# Shaping an antibody interface on 5-hydroxyisourate hydrolase

An arginine stands on a loop of the target, bacterial 5-hydroxyisourate hydrolase, offering both a positive charge and hydrogen bonds. Nearby lie histidines, other basic residues and a patch rich in leucine and proline. The binder is an antibody Fv, made of heavy-chain (HC) and light-chain (LC) variable domains.

Target sequence: MSGKLSTHVLDTVHGCPARNMQIDLWAIADDGRKNLLKTLYTNQDGRTDELLLNETEIKAGIYEICFYVSDYFANCGAVLPEPNFLTTVPVRFGIANGSDRYHVPLLVSPWAYSTYRGS

Starting binder: VH: QVQLVQSGAEVKKPGSSVKVSCKSSGGTDNDVSVSWVRQAPGQGLDWMGGIILGFSYAAYAQKFQGRVTISADIFSNTAYMELNSLTSEDTAVYFCARQTINDDDEMSVVWGQGTTVTVSS VL: QSALTQPPAVSGTPGQRVTISCSGSDSILGRLNVNWYQQFPGTAPKLLIYSNNKRGSVVPDRFSGSKSGTSASLAISGLQSEDEAEYYCAAADSFGLHGVFGGGTQLTVL

In silico complex, binder last:
């Protein structure tokens, strides 16, 4: 019943949740301006302890989740070219109905990522 | 009341391949994964790989990399596991397991009945 | 490369509390949550514990799980004869894409 926005990050190189990845949530205005709504970090399960948008916050609009992928892999001890191929990964999406549930996961390596709408 | 029904038992010759199906019924949530696990006679559980059903993203245990393909048909709610280049060591019961992967607090796991694959010359 | 290590067997008498250990490397238990499964001969496994310490649906509260560092444990209090089974720990990601099982522990109820 209640709308919400959540995320979930898998490190596909190590086959584990991506812990301690920074995630920024931006609202995108009609003119393209970005307004930072939250900065969160993934927990041990690759999720966030606080929802990106809870039932009182979620509303129709355009959003972007920015995943700090290169910092995460550097903290894991990855030795990668500078600059990294993936630095931050922005995922821009729309919420059409604030009463719906939106889950926007990221499956990521230093060289590729995938996302999809879950629930 | 999700139920998983796997395809029937198979007898295979060394060098051939087998494809086992795992059909879901009764569930409505597309945010699930299906894992494949086998158990040789008298042995423990051996994880083979998994797939996010609605996205068709699959991952495999290193032991099976290159020999196993896990796929899904979301329109028939069926996951598949194909194992190639069979040897007698691949004789086992092959299970599928479906779990919820959404952001709900409660994880649900349902297992199929198992499919016996016998590899003999 | 490290596997999960379980004792091959444990035993107890009705009413006792028994524990089954599960240990692994930092690359496994330092990164992954632990599930516990119960398996009777000739049947599919059944989920007991997920996310280290959460009970599965309809699992009695005498089953409990914990994880600390590179070690996890399943505890069964008030042991009953029907608890005689094989028990597996598994380390898995929350997508169900990556996992590994321990070798299993046969519980005998004397």
């Amino acid at each position: 019943m209640s709308g919400k926005l959540s995320t979930h990050v898998l490190d596909t190189v190590h086959g584990c949740p991506a812990r301690n990845m920074q995630i920024d949530l931006w609202a995108i205005a009609d003119d393209g301006r970005k307004n930072l709504l939250k900065t969160l970090y993934t927990n041990q399960d690759g999720r966030t302890d606080e929802l990106l948008l809870n039932e009182t916050e979620i509303k129709a609009g355009i959003y972007e989740i920015c995943f700090y992928v290169s910092d995460y892999f550097a903290n894991c001890g990855a030795v990668l070219p500078e600059p990294n191929f993936l630095t931050t990964v922005p995922v821009r999406f729309g919420i059409a109905n604030g009463s719906d549930r939106y889950h926007v996961p990221l499956l990521v390596s230093p060289w590729a990522y995938s996302t999809y709408r879950g629930s | 009341q999700v139920q998983l029904v796997q395809s029937g038992a198979e007898v295979k010759k060394p060098g051939s391949s087998v494809k086992v199906s795992c059909k879901s019924s009764g569930g409505t949530d597309n945010d699930v994964s299906v894992s494949w696990v086998r158990q040789a006679p008298g042995q423990g559980l051996d994880w083979m790989g998994g797939i996010i059903l609605g996205f068709s993203y699959a991952a495999y245990a290193q032991k099976f990399q290159g020999r196993v393909t896990i796929s899904a048909d979301i329109f028939s709610n069926t996951a598949y596991m194909e194992l190639n280049s069979l040897t007698s060591e691949d004789t086992a019961v092959y299970f599928c397991a479906r779990q919820t992967i959404n952001d709900d607090d409660e994880m649900s796991v349902v297992w199929g009945q198992g499919t016996t694959v016998t590899v003999s010359s | 490369q490290s596997a999960l290590t379980q004792p091959p067997a444990v035993s107890g008498t009705p009413g006792q509390r028994v524990t089954i250990s599960c240990s692994g490397s930092d690359s496994i238990l330092g990164r992954l949550n632990v599930n516990w499964y119960q398996q009777f001969p000739g049947t599919a496994p059944k989920l007991l514990i997920y996310s280290n310490n959460k009970r599965g649906s309809v699992v009695p509260d005498r089953f409990s799980g914990s994880k600390s560092g590179t070690s996890a444990s399943l505890a069964i209090s008030g042991l009953q004869s029907e608890d005689e089974a094989e028990y597996y720990c598994a380390a898995a990601d929350s997508f169900g894409l990556h996992g590994v099982f321990g070798g299993g522990t046969q519980l005998t109820v004397l």

Numbering runs sequentially along each chain rather than following an antibody scheme, and residues without an HC or LC label belong to the target. Every structure and binding outcome here comes from computation, not from experiment. Each candidate is built on the current lead, the best design so far, and compared with it.

## CDR-H3 and the arginine loop

The HC D103P form of the binder is predicted to grip the target about as tightly as the starting design, which remains the current lead. The aspartate forms a salt bridge with R47, that loop arginine, and rests against S6 and H103. Proline instead packs against H8, R47 and H103, while HC D104 trades its salt bridge with R101 for a hydrogen bond to S6. The charge at HC 103 therefore looks replaceable.

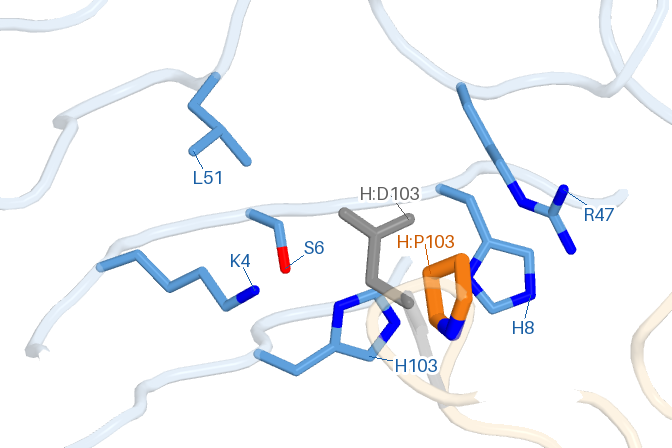
HC D103P near target S6, H8, R47 and H103, with the old side chain gray, the new one orange and target residues blue. Here and below, any dashes link polar atoms that lie close in one sampled model; some don't hold up in repeat predictions, and the text doesn't count them.

HC D31A + I52L + I101T seems, in the model, to diminish affinity greatly. In the current lead, HC D31 meets G118 and the S119 backbone, HC I52 lies against Y116, and the HC I101 backbone bonds to R47. The candidate has no reliable pose, so we cannot tell which of these changes matters.

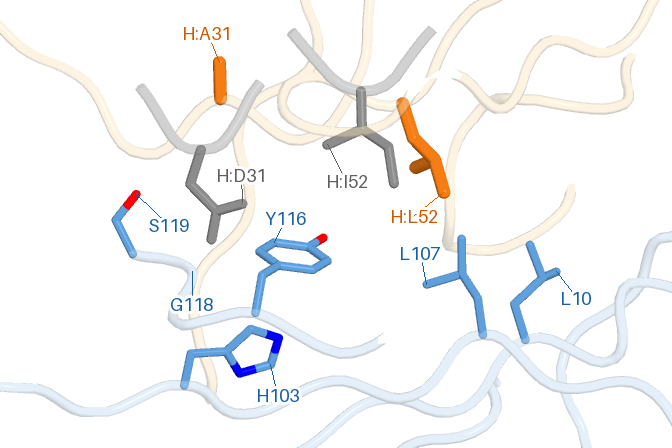
HC I52L and D31A with target L10, L107, Y116, G118 and S119.

After HC N102R + LC N33I + D93T, the binder is predicted to bind more loosely. HC 102 loses its backbone hydrogen bond to R47, and although the arginine bonds to the S119 backbone, it brings positive charge close to R101. LC I33 cannot keep the asparagine's hydrogen bond to D45, while LC T93 adds C16 to its contacts with L10 and P17. Repulsion and the lost bonds are plausible costs.

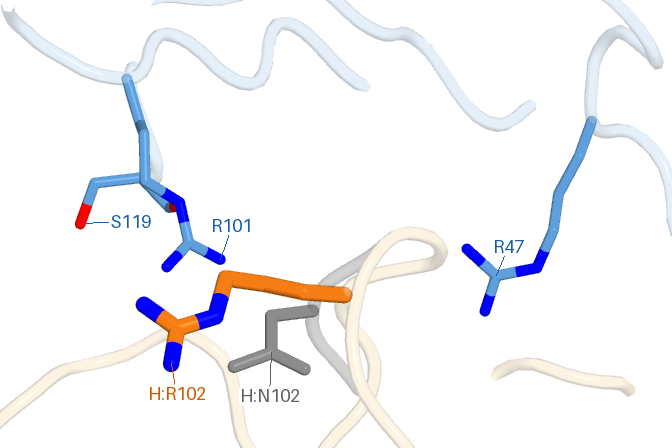
HC N102R with target R47, R101 and S119.

## CDR-L3 and the surface around H8 and L10

The LC F95W variant's affinity for the target is estimated to be higher than that of the current lead, which it replaces. Phenylalanine packs against H8, L10, P105 and L107. Tryptophan keeps H8 and L10 and adds a hydrogen bond to Y116. Elsewhere, HC D103 gains a salt bridge with K4, and LC S94 loses its bond to H8. A broad ring that can also donate a hydrogen bond probably suits this partly polar, partly greasy surface.

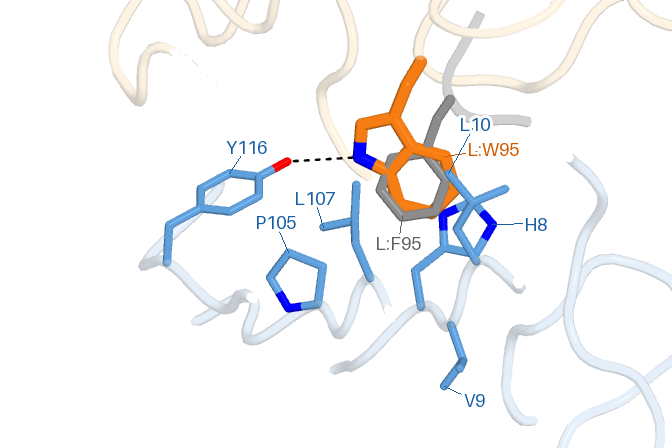
LC F95W among target H8, V9, L10, P105, L107 and Y116.

With HC D103S + LC L32I + D93P in place, computed binding is weaker than for the current lead. HC D103 pairs with K4 and R47 and hydrogen bonds to S6 and S119, whereas serine only grazes R47. LC 32 leaves C16, LC 93 leaves L10, and the binder shifts, breaking the bond between LC W95 and Y116. With losses on both chains, no single mutation can take the blame.

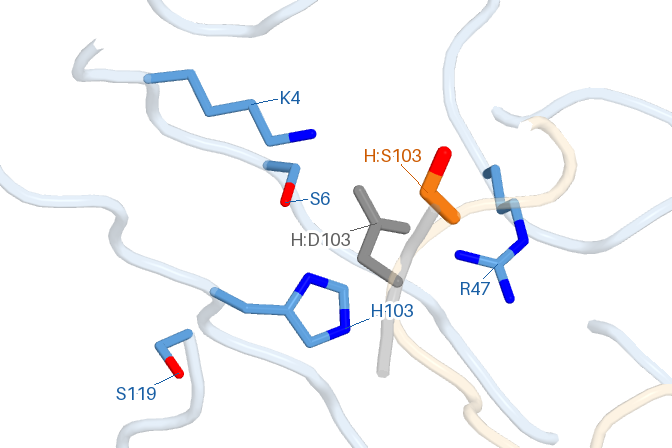
HC D103S with target K4, S6, R47, H103 and S119.

## The basic edge at K4, R47 and R101

The HC D104W + D105Y + LC D93V form is expected to grip the target less tightly. HC D104 forms salt bridges with K4 and R101, but tryptophan settles against E50 and L51 instead. HC 105 goes from brushing R101 to brushing K4, and LC V93 extends from L10 to C16 and P17. The pose moves, and HC D103 also lets go of K4. The new packing apparently fails to repay the lost charge pairing.

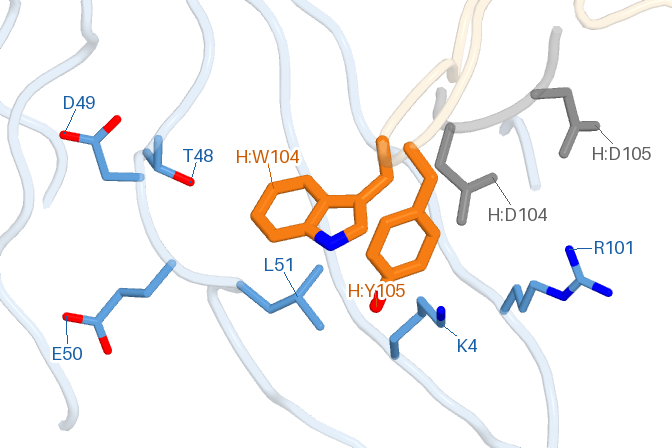
HC D104W and D105Y with target K4, E50, L51 and R101.

HC D103N + LC D93N + S94N is predicted to diminish affinity sharply. Asparagine is shaped like aspartate but uncharged, and at HC 103 it keeps none of the aspartate's contacts. LC N93 stays on L10 and gains a bond to the G15 backbone, while LC N94 packs against H8, which serine only skims. Losing the HC 103 contacts without replacement may outweigh these additions.

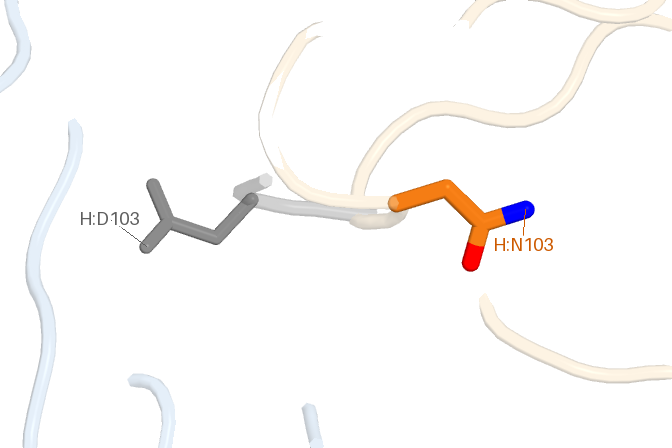
HC D103N, with the old binder laid onto the new pose and no target residue close enough to draw.

After HC V34I + D103P + LC H98P, the modelled binder likely binds tighter, and it becomes the current lead. HC 34 has no lasting target contact before or after, LC 98 leaves G15, and HC P103 exchanges a polar network for packing against R47. The pose shifts: HC F55 gains P105 and L106, and HC D31 bonds to Y116 as LC W95 releases it.

Those same gains appear in the HC D103S candidate, so contacts alone do not explain the outcome. Prolines restrict the backbone and may steady the loops, but HC D103P by itself makes little difference in the starting design.

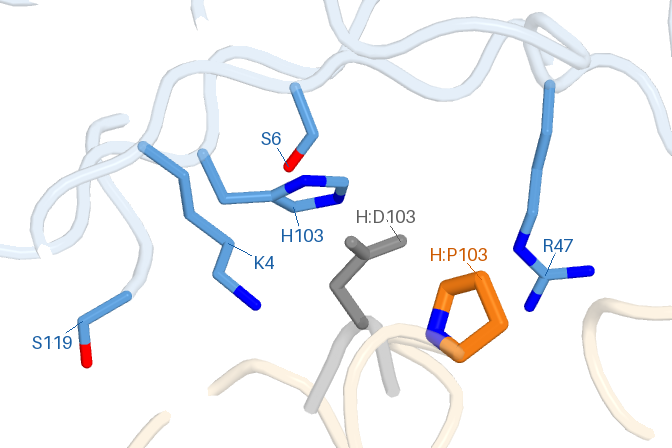
HC D103P with target K4, S6, R47, H103 and S119.

## The heavy-chain loops and the target's C-terminal stretch

The HC D29F variant's affinity is estimated to be lower than that of the current lead. Neither side chain holds a steady contact with the target, so the interface offers no direct explanation. An exposed hydrophobic ring or a change in the shape of CDR-H1 is a possible cause.

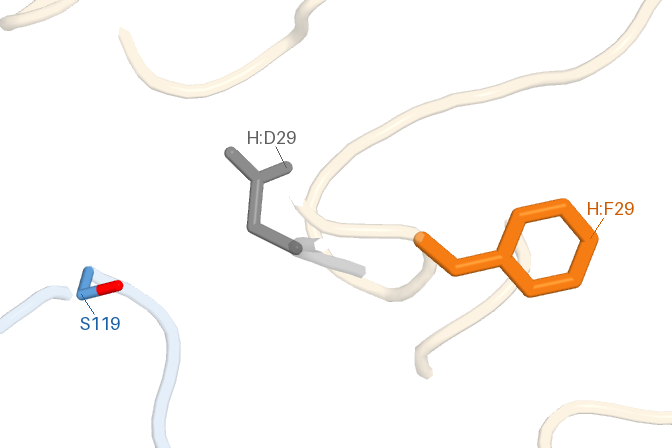
HC D29F with target S119.

With HC N102D + P103D in place, predicted binding is much weaker than for the current lead. HC N102 lies against H103 and bonds to the S119 backbone, while aspartate here has no stable partner. HC 103 swaps packing on R47 for a salt bridge with K4. The binder also shifts, and HC D31 leaves Y116, G118 and S119 for H8 and R47. New salt bridges do not guarantee a better interface, even beside basic residues.

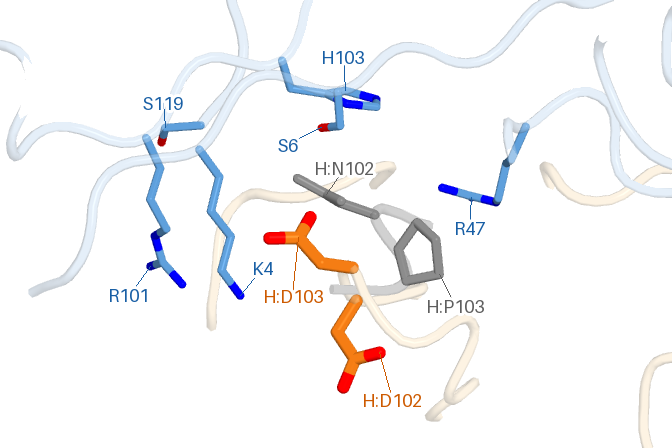
HC P103D and N102D with target K4, R47, R101, H103 and S119.

The HC F55Q + LC S94K form is predicted to grip the target far less tightly, and no dependable pose emerges. In the current lead, HC F55 covers P105, L106, L107, S114, T115 and Y116, and the small LC S94 hydrogen bonds to H8, D45 and R47. Glutamine removes a broad nonpolar face, and lysine brings bulk and positive charge near R47. Either could be responsible.

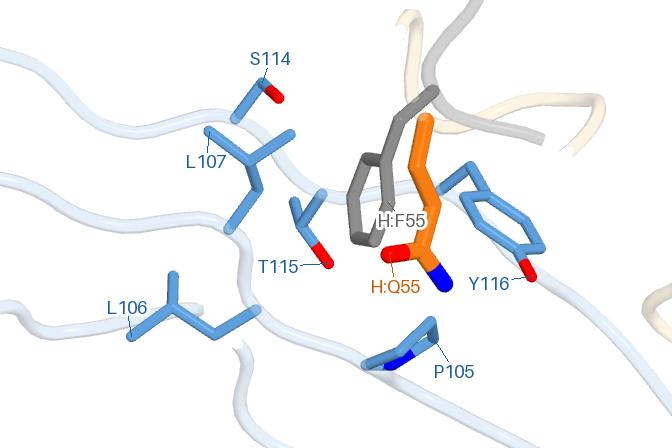
HC F55Q laid onto the earlier design's pose, with target P105, L106, L107, S114, T115 and Y116.

HC D31Q + F55N + D104E also seems, by calculation, to diminish affinity severely. It alters the HC D31 contacts with Y116, G118 and S119, the HC F55 ring, and the HC D104 side chain beside K4. The new contacts cannot be read, because the pose is uncertain. Replacing HC F55 with a polar amide is the feature shared with the previous candidate, which casts suspicion on that change without proving it.

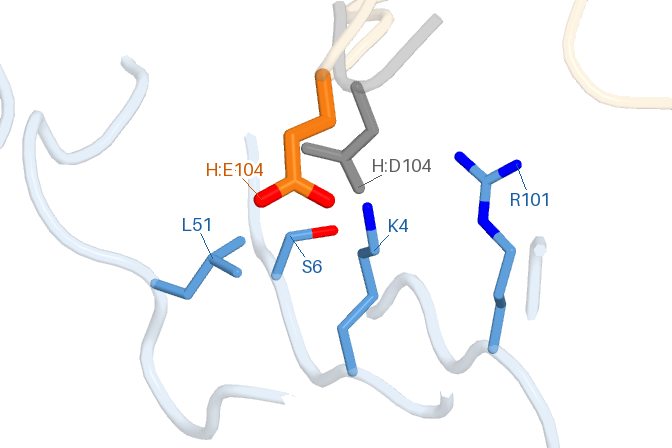
HC D104E laid onto the earlier design's pose, with target K4, S6, L51 and R101.

## The approach to R47 and the adjoining hydrophobic patch

After HC T100E + I101L, the binder is expected to bind tighter, and both mutations pass into the current lead. HC 100 has no steady target contact in either form, and HC 101 keeps its backbone hydrogen bond to R47. HC D104 gains a salt bridge with K4, but HC D105 loses one with R101, and HC P103 and LC S94 lose contacts with R47. The benefit may be indirect, through the shape or overall charge of CDR-H3.

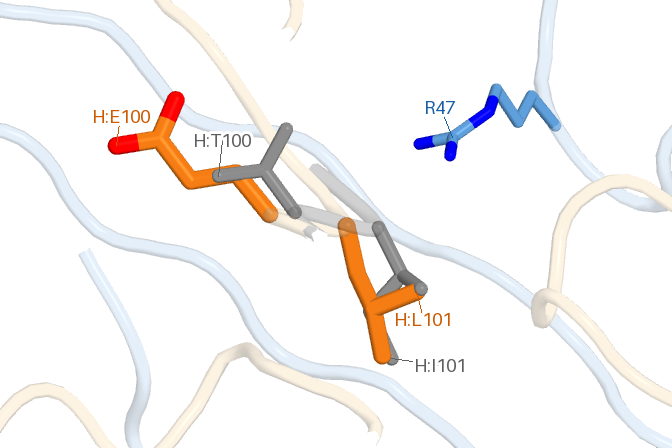
HC I101L and T100E with target R47.

The HC I52L + L101D variant's affinity is estimated to be lower than that of the current lead. HC 52 only grazes L10 either way. HC D101 replaces the backbone bond to R47 with a salt bridge, yet HC D31 loses its bonds to Y116 and S119, and HC N102 leaves H103 as HC N30 moves in. The charge pair may come at the price of a less favorable arrangement nearby.

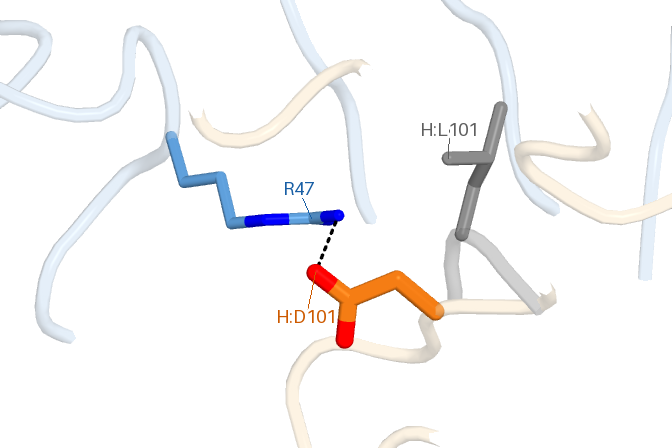
HC L101D with target R47.

With HC F55Y + Y57F in place, modelled binding is far weaker than for the current lead, and the binder finds no convincing pose. The mutations merely move a hydroxyl group from one ring to another. HC F55 sits on the patch around L107 and Y116, where a hydroxyl may not fit, and HC Y57 packs against L10, T12 and L107. Even conservative changes can be costly, though these two are not tested separately.

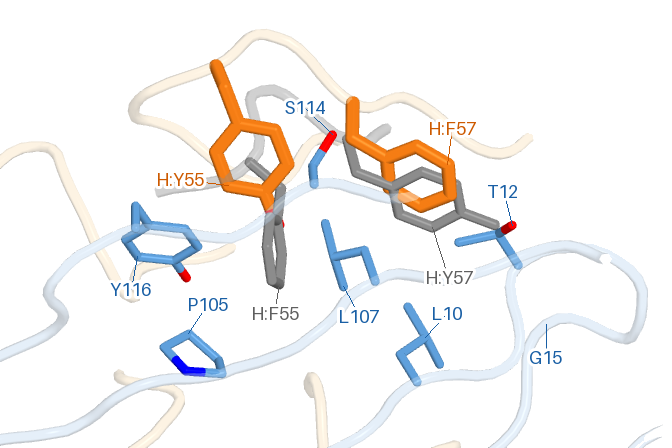
HC F55Y and Y57F with target L10, T12, P105, L107, S114 and Y116.

## CDR-L3 between H8 and P17

The LC W95Q form is predicted to grip the target far less tightly. In the current lead, tryptophan hydrogen bonds to H8 and packs against H8, V9, L10 and P17. Glutamine retains only L10, and HC Y57 loses its own contact with that leucine. New hydrogen bonds from HC N102 to R47 and LC N33 to D45 do not compensate. Since glutamine can also donate hydrogen bonds, this single mutation suggests that the ring's broad surface matters.

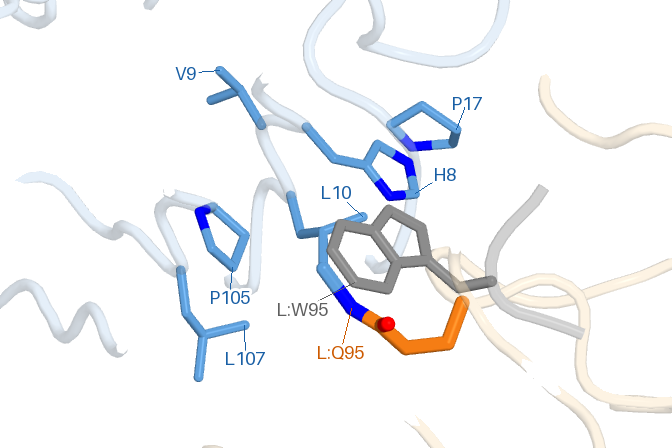
LC W95Q among target H8, V9, L10, P17, P105 and L107.

HC L101A + LC D93G appears, in the prediction, to diminish affinity greatly. HC 101 loses its backbone bond to R47 and hardly reaches it, while LC 93 comes off P17. The pose shifts, and HC D31 again gives up its bonds to Y116 and S119. Trimming these side chains may loosen the loops, which would explain how a backbone bond can depend on a side chain.

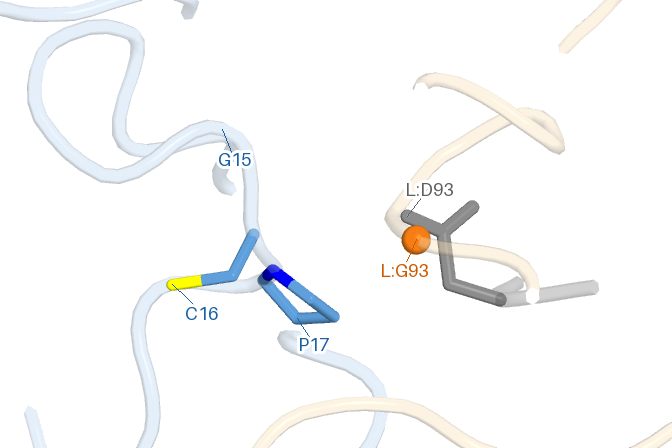
LC D93G with target G15, C16 and P17.

## What the target wants from a binder

The best design carries HC V34I + T100E + I101L + D103P with LC F95W + H98P. It is predicted to bind far better than the starting design, and its interface is modelled with confidence.

Final binder: VH: QVQLVQSGAEVKKPGSSVKVSCKSSGGTDNDVSISWVRQAPGQGLDWMGGIILGFSYAAYAQKFQGRVTISADIFSNTAYMELNSLTSEDTAVYFCARQELNPDDEMSVVWGQGTTVTVSS VL: QSALTQPPAVSGTPGQRVTISCSGSDSILGRLNVNWYQQFPGTAPKLLIYSNNKRGSVVPDRFSGSKSGTSASLAISGLQSEDEAEYYCAAADSWGLPGVFGGGTQLTVL

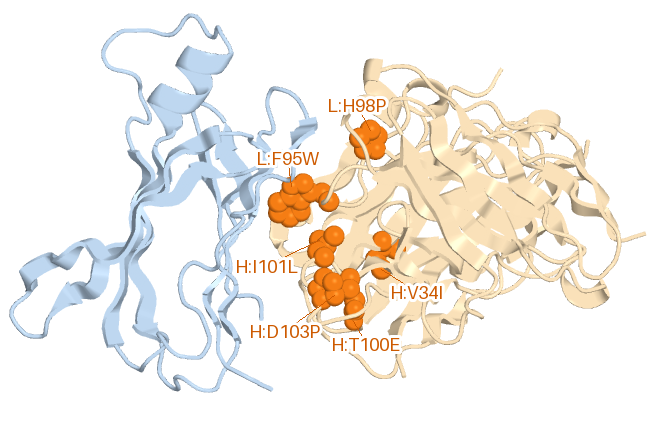
The whole final complex, with the target pale blue, the binder pale orange and side chains that differ from the start shown as orange spheres.

The predictions favor aromatic side chains at the center of the interface. The clearest case is tryptophan at LC 95, covering H8, V9, L10 and P17. Beside it, they favor phenylalanine at HC 55 against P105 to L107 and S114 to Y116, and tyrosine at HC 57 against L10, T12 and L107.

Around that center, they favor well-placed polar groups: HC D31 at Y116 and S119, HC N102 at S6, R101 and H103, HC D104 paired with K4 and R101, and a small LC S94 at H8 and D45. R47 is met by the backbone of HC L101, and HC 103 accepts proline in place of an acid. LC D93 is best left against P17, since every candidate that changes it fares worse. These preferences are less certain, as most rest on combined mutations.

The predictions argue against replacing the central rings with polar amides, bringing positive charge near R47 or R101, adding acids merely to make salt bridges, and trimming loop side chains. They also caution against a hydrophobic ring at HC 29, where it finds no steady partner.